The target is an archaeal nucleotidyltransferase domain-containing protein.

Target sequence: MFRGLWDEAVSAFSFRLRQELGNLLLCVVASPREDAQVKGANVLVVLAEDRFELRARVLEVARSVGREVKSITITPFITTAEDEYVIRVFQESWKRGTDA

Starting nanobody binder, numbered sequentially along the chain: DVQLVESGGGLVQAGGSLRLSCAASGFTFSDYAMYWGRQAPGKGREWVSGITGRGSTKAYASSVKGRFTISRDNAKNTLYLQMNNLKPEDTALYYCVKGGYYSGGIYRYDYGTDYWGQGTQVTVSS

The predicted pose of the binder on its target:
Amino acid sequence: MFRGLWDEAVSAFSFRLRQELGNLLLCVVASPREDAQVKGANVLVVLAEDRFELRARVLEVARSVGREVKSITITPFITTAEDEYVIRVFQESWKRGTDA
Amino acid sequence: DVQLVESGGGLVQAGGSLRLSCAASGFTFSDYAMYWGRQAPGKGREWVSGITGRGSTKAYASSVKGRFTISRDNAKNTLYLQMNNLKPEDTALYYCVKGGYYSGGIYRYDYGTDYWGQGTQVTVSS
Repeated sequence: MFRGLWDEAVSAFSFRLRQELGNLLLCVVASPREDAQVKGANVLVVLAEDRFELRARVLEVARSVGREVKSITITPFITTAEDEYVIRVFQESWKRGTDA
Repeated sequence: DVQLVESGGGLVQAGGSLRLSCAASGFTFSDYAMYWGRQAPGKGREWVSGITGRGSTKAYASSVKGRFTISRDNAKNTLYLQMNNLKPEDTALYYCVKGGYYSGGIYRYDYGTDYWGQGTQVTVSS
């Protein structure tokens, strides 16, 4: 289920990251709502490599999309596939809304 | 059921143009981001271009940026790809893909596991 501006912002963020990072972007996992944060984030970004330059690009794209889709703030948590515990925390925390 | 039916492929000379269409059904089209992917013979799948559900953002792989234009008509449930200045390396089976999926209670943009149509063949000759 999409929520208008939030869904538009998350998809814009995801596509711009794919355009800039190519195969270095593994996935984006989104909160069901902008305000449903885990570890201070409302999206999880999983990268193929943990490099400072890639983290900076993710943050810049988030700021740019937030400017374009007004009243939306994207706050990413950035990690890699090896961080299985943290990835699971995000997945389980955001899963509860549909399992009720 | 989700159905994605691509059309508009064909044989074209280098430098030519084609417009691909994708008719979508079985879901609320305007709620979902969509993208085009392609697969050349003997190669892996390649993301080509994506567009958000409301069309506010369009994105392109570097190999096609400036030559291809993605668009959508939400009233007609149709996704388009205008391909100009075609090159032999654009030869591939082109797929319409429903982006952003919901699995296990999680909304994901995982380009490797999205639903893909059957594809339309584009062949560019010199």

All structures and outcomes here are computed predictions, and none has been checked by experiment.

## Variant 1: p.Gly99Ser

Gly99, in the binder's CDR3, has no stable contact with the target. Serine here is strongly disfavored by the calculation, so the starting design remains the parent sequence.

The serine only grazes target Phe15, but the binder shifts and its Gly53 loses a backbone hydrogen bond to target Glu8. The cost may come from that displacement more than from the serine's own contact.

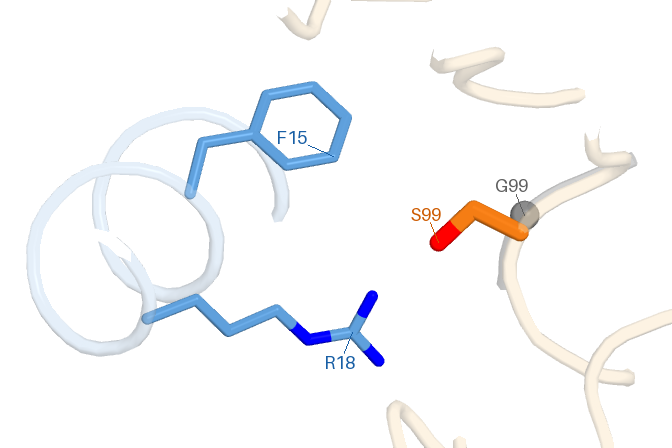
Close-up of p.Gly99Ser with target Phe15 and Arg18, showing the old side chain in gray, the new one in orange and target residues in blue. Each close-up shows one of several predicted models, with close polar atoms joined by dashes; the text follows the consensus of the predictions, so the two can differ.

## Variant 2: p.Tyr101Arg/p.Gly105Phe

Neither of these CDR3 residues holds a steady contact with the target. With both replaced, the modelled interaction gets stronger, and this variant becomes the parent sequence.

Binder Arg101 forms a salt bridge with target Asp99 and also lies against target Arg3, despite their like charges. Binder Phe105 covers Ser11, Ser14 and Phe15 on a target helix. The pose shifts, and binder Trp47 leaves target Gln19. Both charge pairing and added buried surface could help, but their contributions cannot be separated.

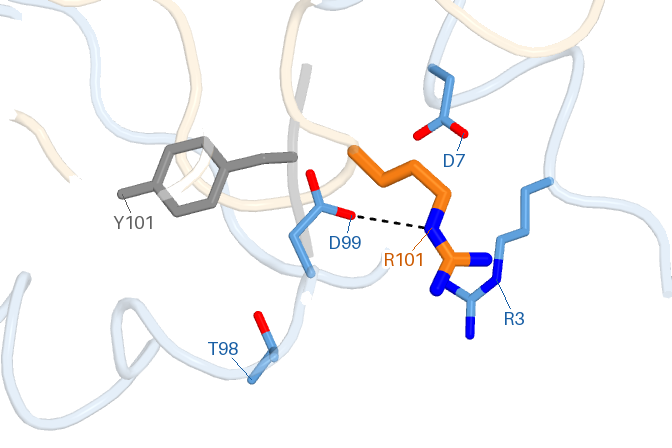
Close-up of p.Tyr101Arg with target Arg3, Asp7, Thr98 and Asp99, the old binder superimposed on the new pose.

## Variant 3: p.Tyr107Trp

Tyr107 in CDR3 rests against target Arg18. The predicted effect of tryptophan is neutral, and the parent sequence stays.

The larger ring finds no lasting contact, and binder Arg101 separates from target Arg3. Neither lost contact appears essential.

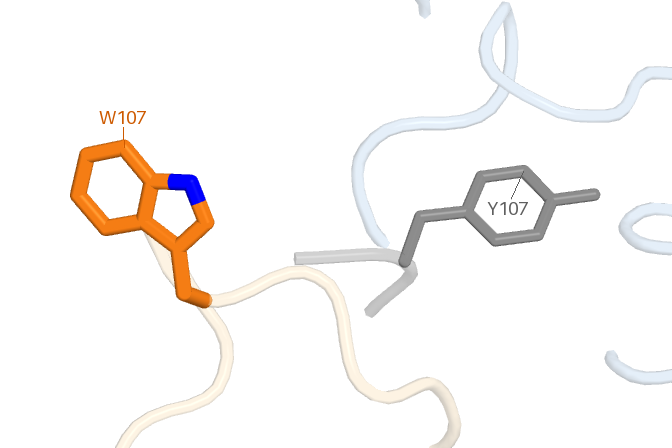
Close-up of p.Tyr107Trp, the old binder superimposed on the new pose, with no target residue near enough to draw.

## Variant 4: p.Thr57Asn

Thr57 in CDR2 sits against Ala12 of the target helix. Asparagine makes the modelled interaction weaker and is not kept.

It still touches Ala12 and adds a hydrogen bond to target Arg16. Elsewhere, binder Gly104 gains a backbone hydrogen bond with target Val28, while binder Arg101 loses both target Arg3 and the salt bridge to target Asp99. Threonine's methyl group may suit the alanine better than a polar amide does.

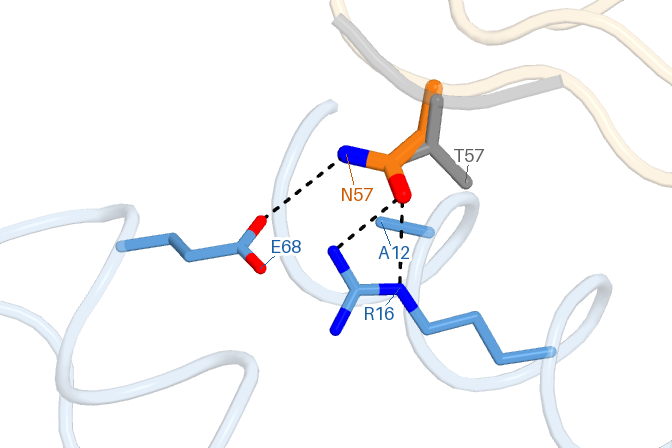
Close-up of p.Thr57Asn with target Ala12, Arg16 and Glu68.

## Variant 5: p.Gly50Met

Gly50 in CDR2 makes only glancing contact with target Phe15. The predicted effect of methionine is strongly negative, and the mutation is dropped.

Methionine reaches target Ser11 and Phe15, but the binder adopts a different pose. Glycine probably leaves room for the target helix, which a long side chain takes away even though it is hydrophobic.

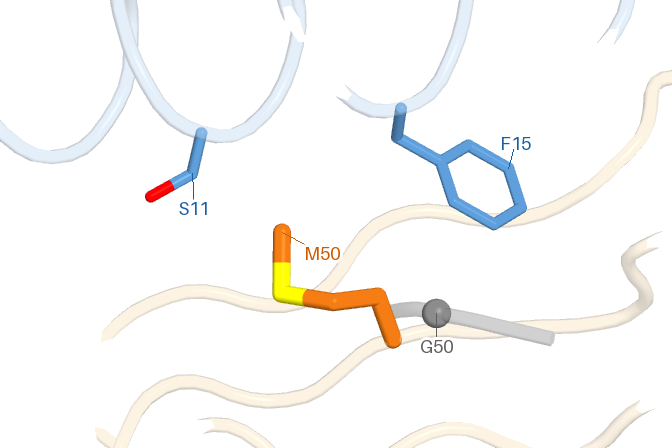
Close-up of p.Gly50Met with target Ser11 and Phe15.

## Variant 6: p.Thr57Gln

This mutation replaces the CDR2 threonine that touches target Ala12 with a longer amide. It is disfavored by the calculation, so threonine stays.

Glutamine keeps the Ala12 contact and hydrogen-bonds to target Glu68. Both amides thus add a hydrogen bond yet fare worse. Such bonds may gain little over bonding to water, while the compact, branched threonine likely fits better.

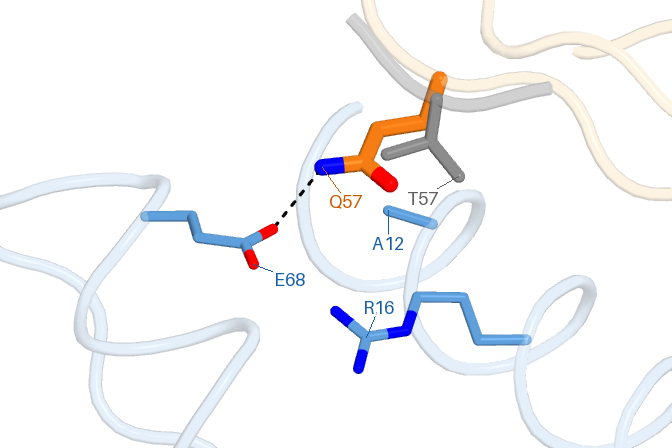
Close-up of p.Thr57Gln with target Ala12, Arg16 and Glu68.

## Variant 7: p.Ala33Lys

Ala33 in CDR1 lies against target Phe15. With lysine, the modelled interaction gets much weaker, and the parent sequence is retained.

Lysine touches target Ser11 and Phe15, but binder Trp47 loses Phe15 and binder Arg101 loses target Arg3. A long, charged side chain probably crowds the space around the phenylalanine, with no acidic partner to compensate.

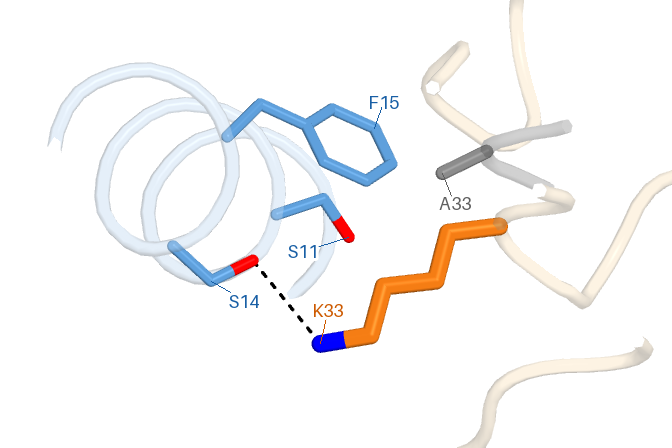
Close-up of p.Ala33Lys with target Ser11, Ser14 and Phe15.

## Variant 8: p.Ala59Tyr

Ala59 in CDR2 contacts target Phe15 and Gln19. Tyrosine has a negative predicted effect and is not carried forward.

The ring keeps both contacts and adds target Arg18, and the pose shifts. Binder Thr57 now reaches Phe15, but binder Ala33 and Trp47 lose it, and Trp47 also loses Arg18. The tyrosine seems to gain its contacts at its neighbors' expense.

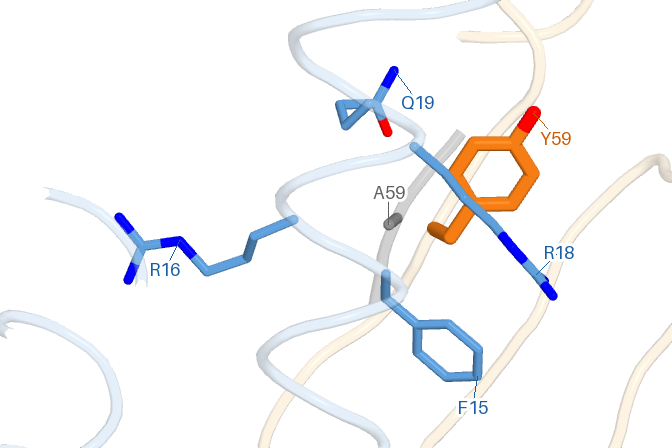
Close-up of p.Ala59Tyr with target Phe15, Arg16, Arg18 and Gln19.

## Variant 9: p.Gly104Arg

Gly104 in CDR3 brushes Val28, on a target strand. Arginine leaves the modelled interaction essentially unchanged, and the parent sequence stands.

The arginine has no steady partner, and binder Tyr102 loses target Pro32. A long, flexible side chain can presumably keep its charge in solvent, contributing little either way.

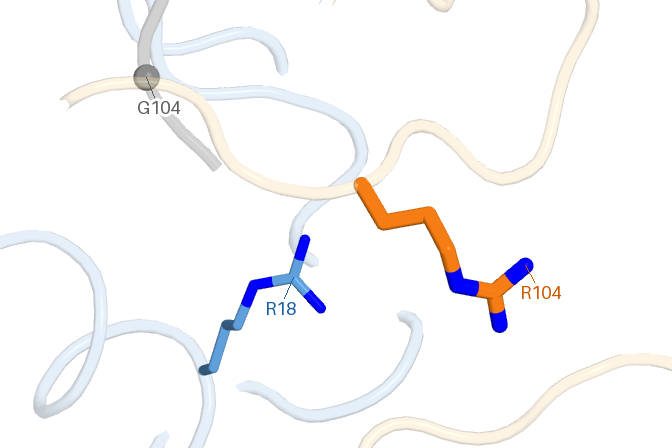
Close-up of p.Gly104Arg with target Arg18, the old binder superimposed on the new pose.

## Variant 10: p.Thr52His/p.Tyr107Trp

Thr52 in CDR2 hydrogen-bonds to target Glu8 and nestles against Glu8, Ser11 and Ala12, while Tyr107 in CDR3 touches target Arg18. The calculation strongly disfavors the double mutation, which is discarded.

No reliable binding arrangement is predicted, so new contacts cannot be described. Since p.Tyr107Trp alone is neutral, suspicion falls on the histidine, which may be too bulky for threonine's place. It is not tested alone, however.

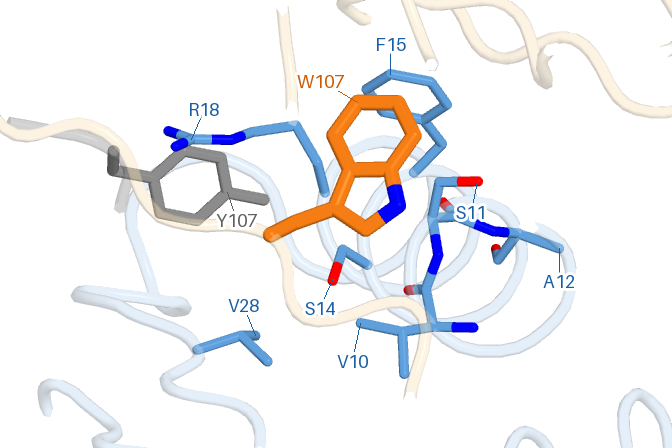
Close-up of p.Tyr107Trp with target residues including Ser14, Phe15, Arg18 and Val28, the variant superimposed on the parent's pose.

## Variant 11: p.Tyr102Phe

Tyr102 in CDR3 hydrogen-bonds to target Arg3 and contacts Arg3, Pro32 and Thr98. Removing its hydroxyl is neither favored nor disfavored by the calculation, and tyrosine stays.

The phenylalanine settles against target Val29 instead, and binder Arg101 loses target Arg3. A new hydrophobic contact may offset what is given up.

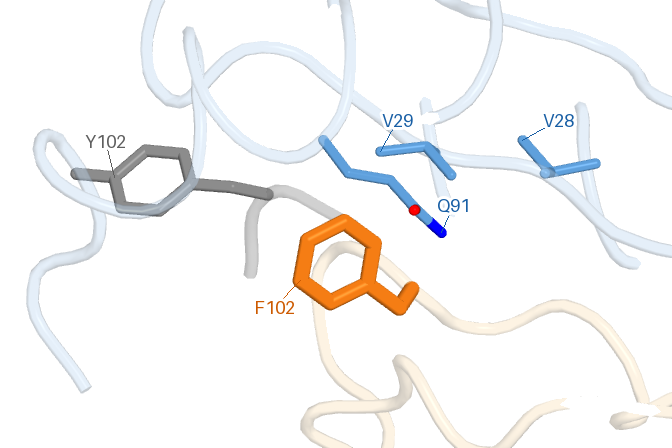
Close-up of p.Tyr102Phe with target Val28, Val29 and Gln91, the old binder superimposed on the new pose.

## Variant 12: p.Gly99Asn

Binder Gly99 still has no stable target contact in the parent sequence. The predicted effect of asparagine is negligible, so it is not adopted.

Asparagine skims target Phe15, and binder Arg101 loses its salt bridge with target Asp99. This parent evidently tolerates a side chain here, and the salt bridge appears dispensable.

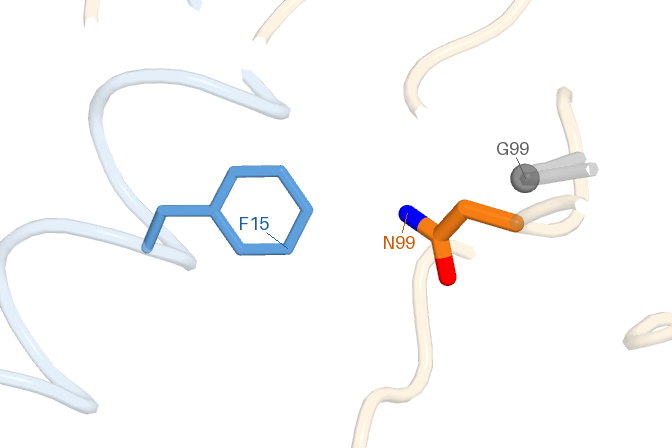
Close-up of p.Gly99Asn with target Phe15.

## Variant 13: p.Tyr102Arg/p.Gly104Asp

In CDR3, Tyr102 contacts target Arg3, Pro32 and Thr98, with a hydrogen bond to Arg3, and Gly104 lightly touches target Val28. The modelled interaction gets much weaker when both are replaced, and neither mutation is kept.

Binder Arg102 stays against Pro32 and hydrogen-bonds to target Thr98 and the backbone of target Trp94. Binder Asp104 only grazes target Cys27 and Val28. A carboxylate beside these nonpolar residues could be costly, but this variant alone cannot assign the loss.

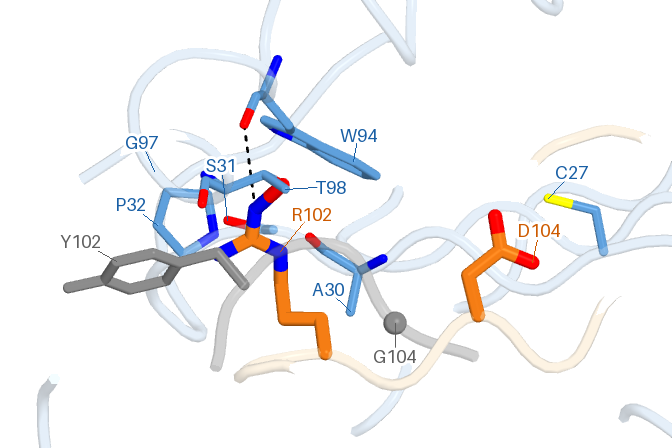
Close-up of p.Tyr102Arg/p.Gly104Asp with target residues including Cys27, Pro32, Trp94 and Thr98.

## Variant 14: p.Gly104Asp

Here aspartate alone replaces the CDR3 glycine beside target Val28. Its predicted effect is strongly negative, leaving the parent sequence in place.

The aspartate makes only faint contacts with target Ser14, Arg18, Leu26, Cys27 and Val28. The pose shifts, separating binder Trp47 from target Phe15, binder Arg101 from target Arg3, and binder Tyr102 from target Thr98. Unlike arginine, the short aspartate probably cannot hold its charge clear of this largely nonpolar patch. It could account for the previous variant's loss by itself.

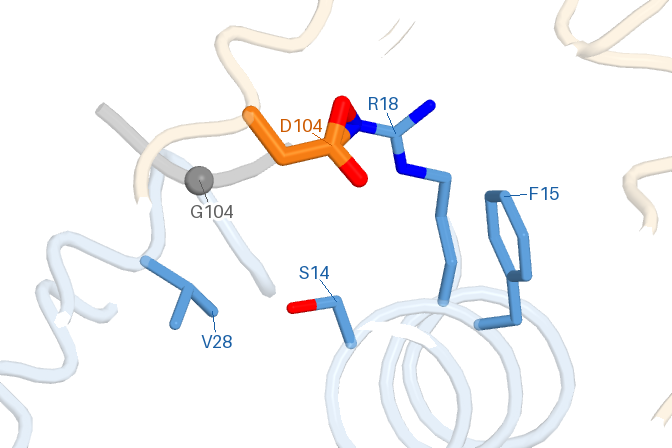
Close-up of p.Gly104Asp with target Ser14, Phe15, Arg18 and Val28, the old binder superimposed on the new pose.

## Variant 15: p.Gly104Phe

The same glycine, in marginal contact with target Val28, is replaced by an aromatic residue. This is favored by the calculation and gives the new parent sequence.

Binder Phe104 lies against Val10, Ser11 and Ser14 of the target helix and Val28 of the strand, forming a backbone-to-backbone hydrogen bond with Val28. Binder Tyr102 gains contacts with target Ala30 and Asp7, including a hydrogen bond to Asp7, while binder Arg101 loses target Arg3. The ring likely fills a hydrophobic space between helix and strand that neither charged residue suits.

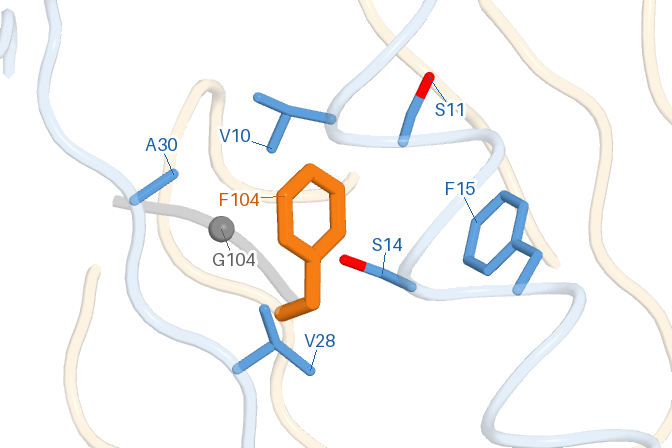
Close-up of p.Gly104Phe with target Val10, Ser11, Ser14, Phe15, Val28 and Ala30.

## Variant 16: p.Gly99Ser

Binder Gly99 remains without a steady target contact, in a CDR3 that now carries Arg101, Phe104 and Phe105. With serine, the modelled interaction gets stronger, and the mutation joins the parent sequence.

Serine again only grazes target Phe15, so its contacts do not explain the gain. The same mutation is strongly disfavored in the starting design, where the pose shifts. Its effect depends on the surrounding sequence, perhaps because serine restricts the loop in a way that suits only the remodelled CDR3.

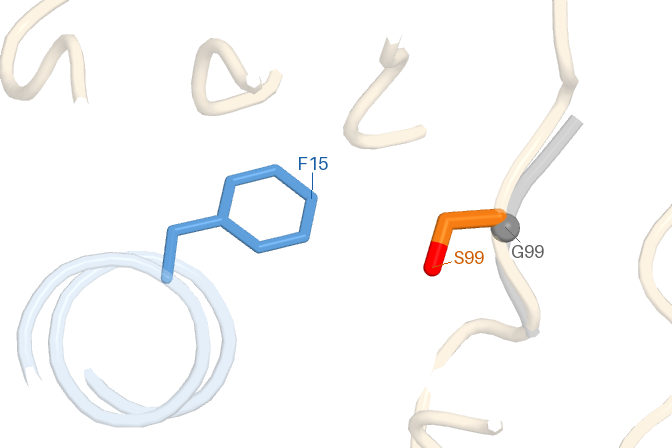
Close-up of p.Gly99Ser with target Phe15.

## Variant 17: p.Arg108Ser

Arg108 in CDR3 makes no lasting contact with the target. Serine has no appreciable predicted effect and is not kept.

It also lacks a partner, and the only contact lost is between binder Arg54 and target Gly4. This position appears to contribute little to the interface.

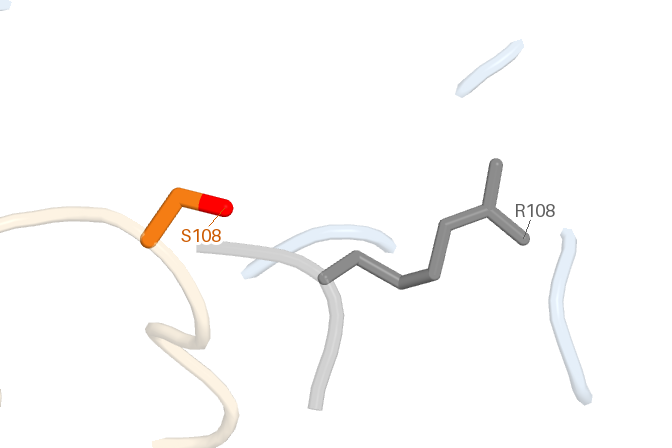
Close-up of p.Arg108Ser, the old binder superimposed on the new pose, with no target residue near enough to draw.

## The final design and what the predictions favor

The best design is variant 16, p.Gly99Ser/p.Tyr101Arg/p.Gly104Phe/p.Gly105Phe. Its modelled interaction is much stronger than that of the starting design, and its interface is predicted with confidence.

Final sequence: DVQLVESGGGLVQAGGSLRLSCAASGFTFSDYAMYWGRQAPGKGREWVSGITGRGSTKAYASSVKGRFTISRDNAKNTLYLQMNNLKPEDTALYYCVKSGRYSFFIYRYDYGTDYWGQGTQVTVSS

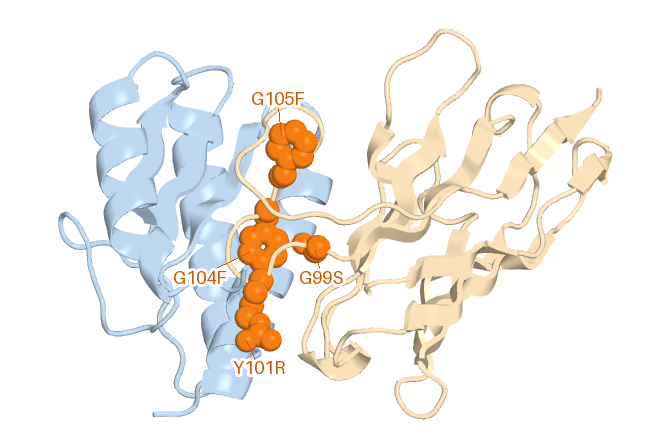
The final complex, with the target in pale blue, the binder in pale orange and side chains that differ from the start as orange spheres.

Along the target helix, the predictions favor a close fit of small side chains. Target Glu8 takes hydrogen bonds from binder Thr52 and Ser56 and from the backbone of binder Gly53, Arg54 and Ser56. Target Phe15 is surrounded by binder Ala33, Tyr35, Trp47 and Ala59, and target Gln19 bonds to the backbone of binder Tyr60. Binder positions 33, 50 and 59 are best left small, and threonine is preferred over amides at 57 and probably over histidine at 52.

In CDR3, the predictions favor an aromatic ring at binder position 104, between target Val10 and Val28. The backbones of binder Phe104 and Tyr102 bond to target Val28 and Ala30, respectively. Tyr102 also hydrogen-bonds to target Arg3 and Asp7, though phenylalanine does as well there in an earlier parent. Binder Tyr111 lies against target Cys27 and Ile87, and binder Arg101 pairs with target Asp99. Arg101 and Phe105 are supported only as a pair, and Phe105 is not among the final interface contacts. Serine at binder position 99 is favored only in the remodelled loop.

The calculations argue against aspartate at binder position 104, added bulk around target Phe15, and trading a snug fit for an extra peripheral hydrogen bond.